How does a binder grip a surface that mixes greasy side chains, acidic groups and the polar backbone of a strand? That is the problem posed by this site on a STAS/SEC14 domain-containing protein from an unclassified Winogradskyella, where a strand and its adjoining loop lie beside a helix. The binder is a 126-residue nanobody with three binding loops, CDR1 to CDR3. All structures and binding outcomes here are computed, and none is measured.

Target sequence: MTDSLHLYFCDITIFKNYFIVVMKEGTDITVGHSDVLFDISKTYFGGKQFVYISNRINSYSVNPNVYKKINEIENLAGFAVVSYGFKTSGNVKIEQLYFDKPIEVFDNINDAKEWAKSVVKNLT

Starting nanobody: QVQLQESGGGLVQAGGSLRLSCAASGGILSLFRMAWFRQAPGKAREFAAGISRDGSYTDYEDSVKGRFTISRDNAKNTMYLQMNSLKPEDTAVYYCAAVWSSLSRRRPEESEYDYWGKGTQVTVSS

In silico complex, binder last:
Amino acid sequence: MTDSLHLYFCDITIFKNYFIVVMKEGTDITVGHSDVLFDISKTYFGGKQFVYISNRINSYSVNPNVYKKINEIENLAGFAVVSYGFKTSGNVKIEQLYFDKPIEVFDNINDAKEWAKSVVKNLT
Amino acid sequence: QVQLQESGGGLVQAGGSLRLSCAASGGILSLFRMAWFRQAPGKAREFAAGISRDGSYTDYEDSVKGRFTISRDNAKNTMYLQMNSLKPEDTAVYYCAAVWSSLSRRRPEESEYDYWGKGTQVTVSS
Repeated sequence: MTDSLHLYFCDITIFKNYFIVVMKEGTDITVGHSDVLFDISKTYFGGKQFVYISNRINSYSVNPNVYKKINEIENLAGFAVVSYGFKTSGNVKIEQLYFDKPIEVFDNINDAKEWAKSVVKNLT
Repeated sequence: QVQLQESGGGLVQAGGSLRLSCAASGGILSLFRMAWFRQAPGKAREFAAGISRDGSYTDYEDSVKGRFTISRDNAKNTMYLQMNSLKPEDTAVYYCAAVWSSLSRRRPEESEYDYWGKGTQVTVSS
């Protein structure tokens, strides 16, 4: 673990080639929030390949334009979703519409972490 | 983990000046939009002044405009509040606060600030 950020809308844990985002309960995520996440990715990864892990412990909503903004990150190598319930599968379908990069769903964080490492390793 | 510590508070006569400092440790202050809040006895905490990551944009509550100047020195990981022409109604605990920068010039709500200092007392006597 390289760093940990506690923001008003999410908590982020940063590793060498991925970060894990936990959105806070009841948050409405907009493009302004995605601009913050983009700035964080640029700060910690620069131009190096990384994976975004969405750890969906809480219920929250996302404006679909957020996924377009995240997809604009050139060094984003993949997008992982950790789902703890049936209802999060609909959100993955929305993400798939906007991503031209690998997207995978997991039921635990450890499998998502291993996938993230594999995705980045295969690009080098 | 960012930790903020205020200093420079104290007792001052009305019409006088004080300079508050907010030093950061455990993080890089230049990644954050910063603000000073103040809380007078028996009152809610209120915004006083704010400053963008690079210092290019400042924002003041009307009651302090022209008297207070917010600034920052990112090389020293420190933010400042120069308070001139102090009035008894400026008596408060002053808190520095930080939020991960948004590109918006919108004044962030108090609940949006991620990190807070413990506060420094400013007392202005007549």

Numbering runs sequentially along each chain, without an antibody scheme. Each variant is made from the running best, initially the starting nanobody, which has no reliably modelled position on the target.

The first edit is Ser101Glu in CDR3, where the serine has no assignable contacts. With this edit, the complex is predicted to form less readily. The placement remains uncertain, so contacts cannot explain the result, though added negative charge may suit an acidic site poorly.

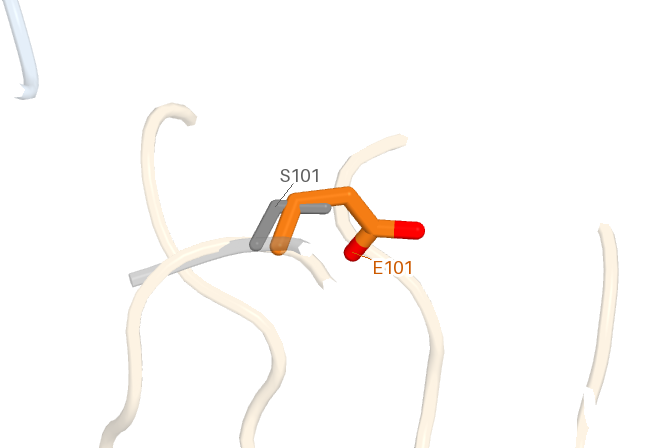
Ser101Glu, with the old binder laid onto the new pose, the old side chain gray and the new orange; target residues, blue in close-ups, are too distant to appear. Only one of the repeated predictions is pictured each time, with dashes for its possible hydrogen bonds; only those that persist from model to model count as bonds in the text.

Leu31Lys replaces a CDR1 leucine, also without assignable contacts. Carrying it, the binder is predicted to bind better than the running best, and the edit is kept. The complex now has a defined arrangement, with Lys31 resting against the target's Thr43 and hydrogen bonding to it. A polar side chain plausibly suits this spot better than a greasy one.

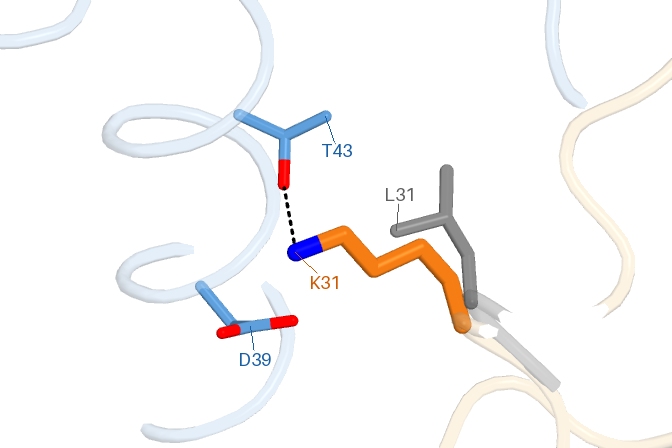
Leu31Lys, with target residues Asp39 and Thr43.

Ser111Leu alters a CDR3 serine that grazes the target's Tyr8. The computed effect on binding is neutral, and serine stays. Leucine also only grazes the ring, so its extra nonpolar surface probably finds little to cover.

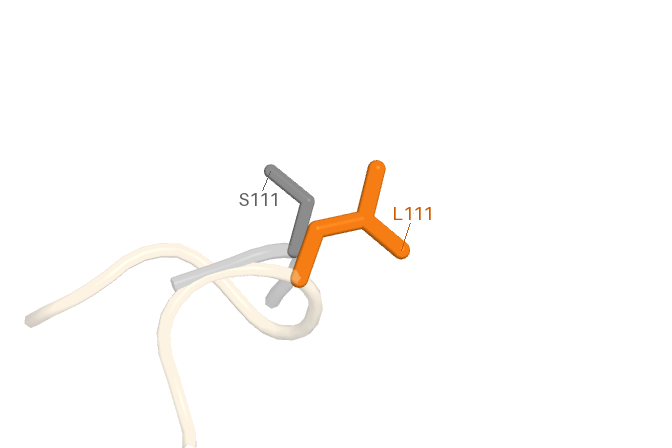
Ser111Leu, with no target residue near enough to draw.

Tyr113Ala removes a CDR3 ring that lightly brushes the target's Tyr8. The binder bearing it is expected to stick less well than the running best. Alanine keeps the faint contact, and binder Lys31 even gains a hydrogen bond to target Tyr44. The contacts do not explain the loss; perhaps the ring supports the shape of its own loop.

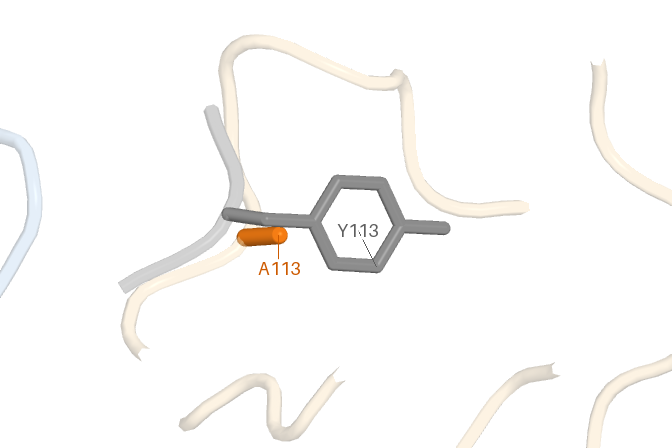
Tyr113Ala, with no target residue within drawing range.

Asp114Val changes a CDR3 aspartate that lies against the target's Leu7 and hydrogen bonds to the backbone of its Tyr8. The predicted verdict is a greatly impaired binder. It no longer has a dependable placement. Valine could pack against leucine, but its side chain cannot accept a hydrogen bond, which may be the greater need.

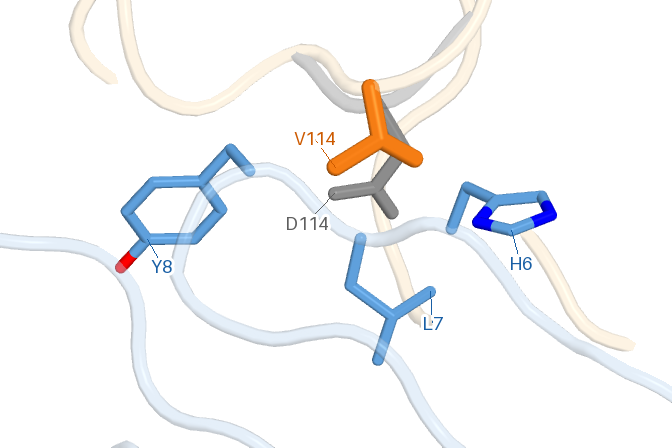
Asp114Val laid onto the earlier design's pose, with target His6, Leu7 and Tyr8.

Asp114Ser puts a small hydroxyl side chain at the same contact with target Leu7 and Tyr8. If the binder undergoes this edit, the complex is expected to form far less readily. Again no convincing arrangement emerges. Polarity alone seems insufficient, since serine can hydrogen bond but lacks aspartate's reach and charge.

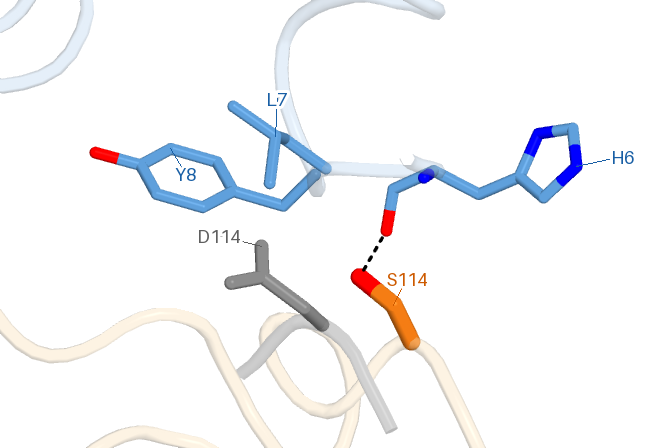
Asp114Ser, with target His6, Leu7 and Tyr8.

Asp114Ala trims that partner of target Leu7 and Tyr8 to a methyl group. Carrying it, the binder is modelled as binding far worse than the running best. Its placement is uncertain too. Branched, polar and small replacements all lack the carboxylate, which suggests that this group anchors the loop to the target backbone. Asp114 stays.

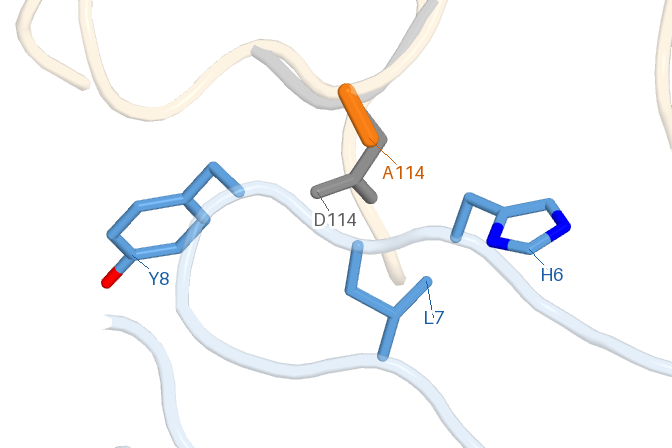
Asp114Ala laid onto the earlier design's pose, with target His6, Leu7 and Tyr8.

Tyr113Trp enlarges the ring that brushes the target's Tyr8. The predicted effect is favorable for binding, and the edit joins Leu31Lys in the running best. Tryptophan itself still makes only glancing contact, but binder Val99 now packs against Tyr8. With alanine worse and tryptophan better, aromatic bulk here may brace CDR3 so that other residues meet the target.

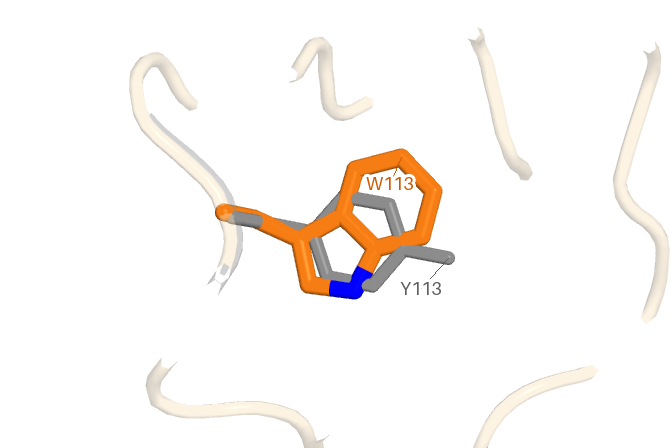
Tyr113Trp, with no target residue close enough to show.

Lys31Asn replaces the lysine that packs against and hydrogen bonds to target Thr43. The binder bearing it is predicted to stick about as well as the running best, so lysine remains. Asparagine only skims Thr43. The earlier gain at this position may therefore owe more to exchanging leucine for a polar residue than to one particular hydrogen bond.

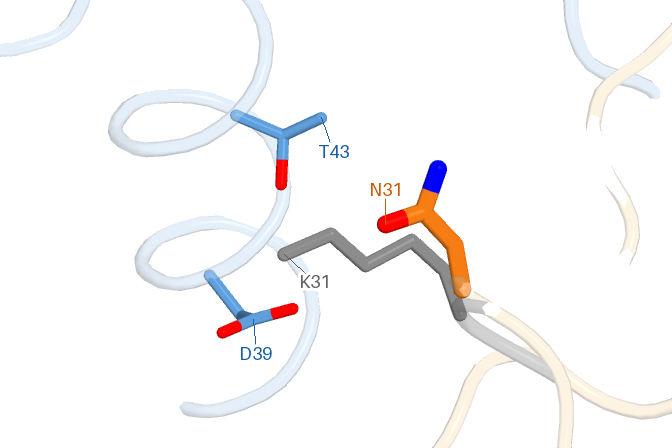
Lys31Asn, with target Asp39 and Thr43.

Trp100Arg changes a CDR3 tryptophan that nestles among the target's Leu5, Val36, Ile40, Thr43 and Tyr44 and hydrogen bonds to its Asp39. The computed verdict is a severely impaired binder. No trustworthy placement remains. Arginine could in principle pair with Asp39, but it probably cannot replace a broad ring in this largely nonpolar patch between strand and helix, where burying charge is costly.

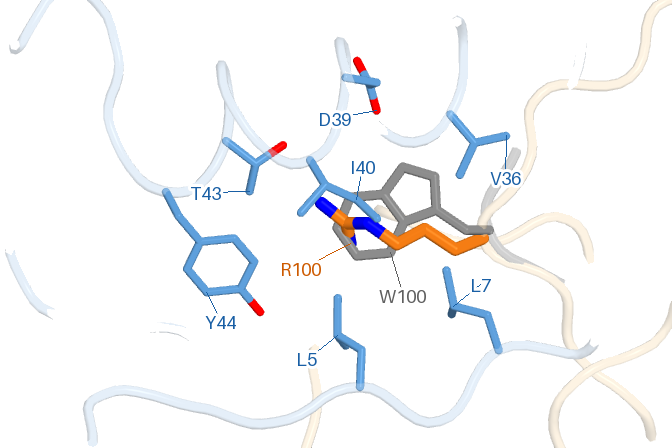
Trp100Arg laid onto the earlier design's pose, with target Leu5, Leu7, Val36, Asp39, Ile40, Thr43 and Tyr44.

Ile28Gln alters a CDR1 isoleucine in light contact with target Thr43 and Tyr44. After this edit, the complex is predicted to form less readily. Glutamine makes no consistent contact with the target. A nonpolar side chain may be better at seating this part of CDR1.

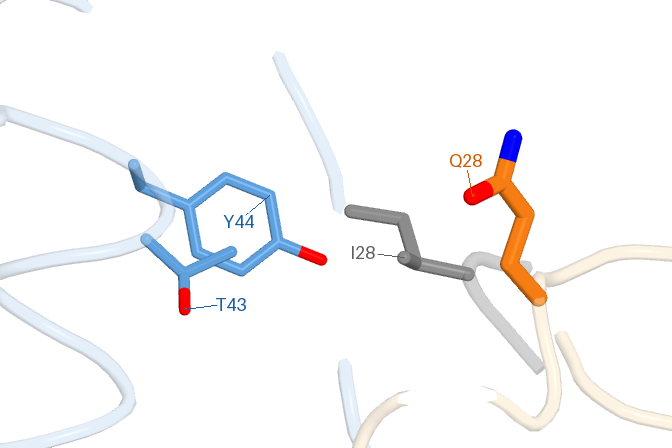
Ile28Gln, with target Thr43 and Tyr44.

Tyr115Arg replaces a CDR3 tyrosine that lies against the target's His6 and hydrogen bonds to its backbone. Carrying it, the binder is expected to bind far worse than the running best. Arginine hardly meets His6, the backbone bond is gone, and the binder's framework residue Gln1 loses its own hydrogen bond to His6. A flexible, charged side chain apparently cannot hold this stretch of strand as tyrosine does.

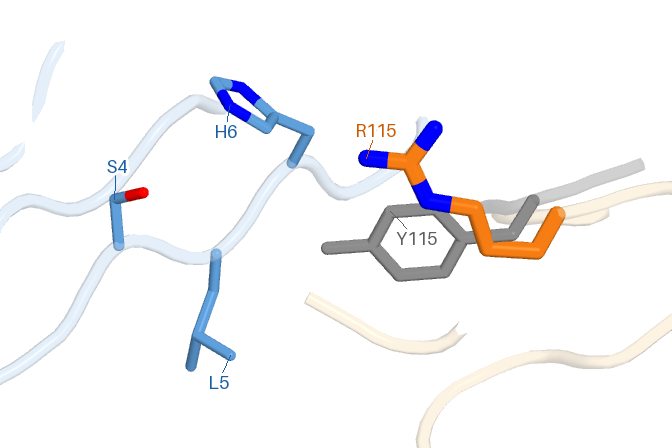
Tyr115Arg, with target Ser4, Leu5 and His6.

Tyr115Phe removes only the hydroxyl from that same partner of target His6. The binder bearing it is predicted to stick worse than the running best, and tyrosine stays. The hydrogen bond disappears and the packing dwindles to a light touch. The hydroxyl likely helps position the ring, while the smaller loss than with arginine suggests that the ring has value of its own.

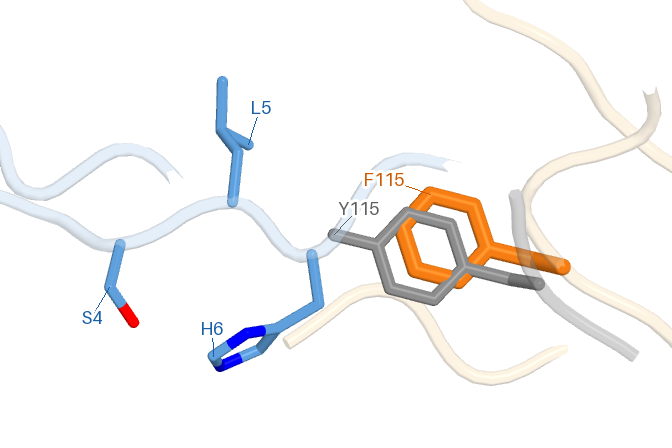
Tyr115Phe, with target Ser4, Leu5 and His6.

Ser101Gln changes a serine that, in the running best, grazes target Val36. The modelled effect is favorable for binding, and the edit is carried forward. Glutamine also only grazes Val36, but binder Leu103 now packs against target Asp35, while binder Lys31 loses its hydrogen bond to Thr43. The gain may come from a shift in how the loops sit on the helix. Glutamate, similar in size, might be repelled by target Asp35 and Asp39, although it was tried in a different background.

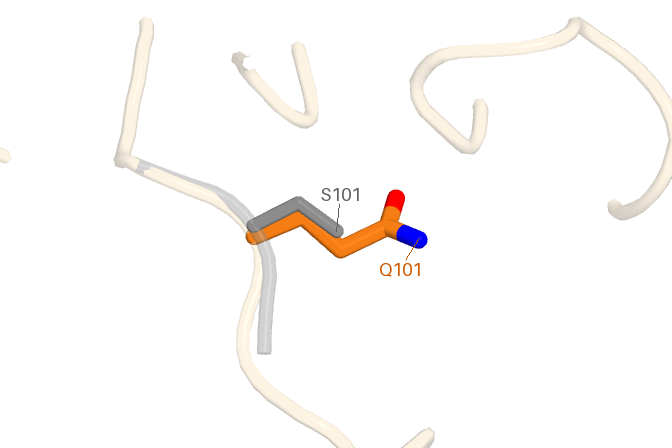
Ser101Gln, with no target residue near enough to draw.

Ile28Val shortens the isoleucine, which now packs against target Tyr44. The predicted verdict is a roughly equivalent binder, and isoleucine is retained. Valine, like glutamine, has no lasting target contact, so contacts do not explain their different outcomes. Branched nonpolar character may matter more for the loop itself than for touching Tyr44.

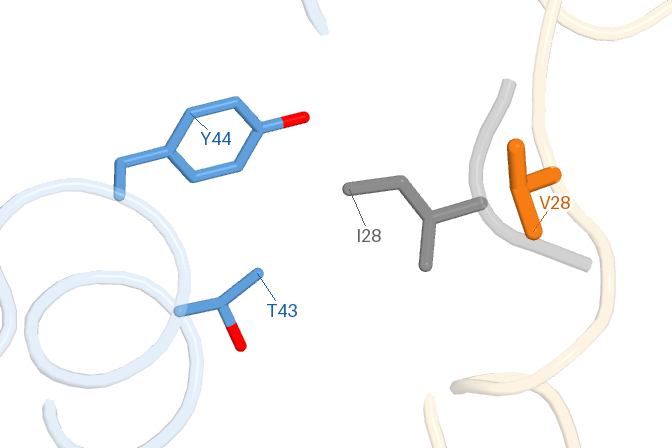
Ile28Val, with target Thr43 and Tyr44.

The best design overall is Leu31Lys/Ser101Gln/Tyr113Trp. It is predicted to bind far better than the starting nanobody, and its interface is modelled with confidence.

Final sequence: QVQLQESGGGLVQAGGSLRLSCAASGGILSKFRMAWFRQAPGKAREFAAGISRDGSYTDYEDSVKGRFTISRDNAKNTMYLQMNSLKPEDTAVYYCAAVWQSLSRRRPEESEWDYWGKGTQVTVSS

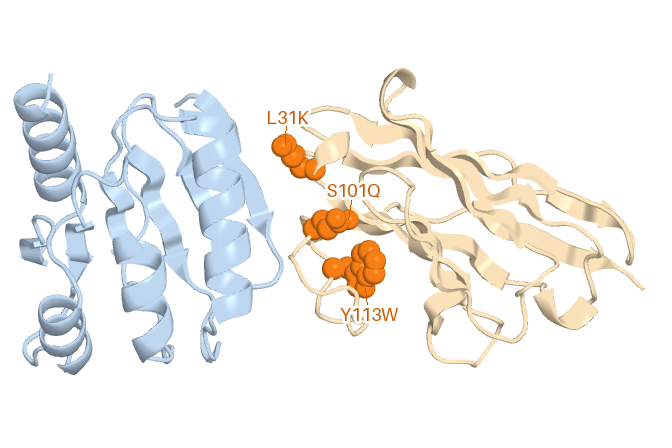
The whole final complex, with the target pale blue, the binder pale orange and the side chains of Leu31Lys/Ser101Gln/Tyr113Trp as orange spheres.

The predictions favor an interface carried by three CDR3 residues of the binder. Trp100 supplies a large aromatic ring for the patch between strand and helix, along with a hydrogen bond to target Asp39. Asp114 supplies a short acidic side chain at target Leu7 and the Tyr8 backbone, and Tyr115 a hydroxyl-bearing ring at target His6. Around them, binder Gln1 meets target His6, binder Val99 and Glu112 meet target Tyr8, binder Leu103 meets target Asp35, and Arg53 of CDR2 forms a salt bridge with target Asp39, though no edit tests these positions.

At the binder's supporting positions, the predictions favor a bulky aromatic at 113, neutral glutamine at 101, a polar residue at 31 and a branched nonpolar one at 28. They argue against putting arginine in place of the ring at 100 or 115, removing the carboxylate at 114 or the hydroxyl at 115, stripping the ring from 113, and placing glutamate at 101 or glutamine at 28.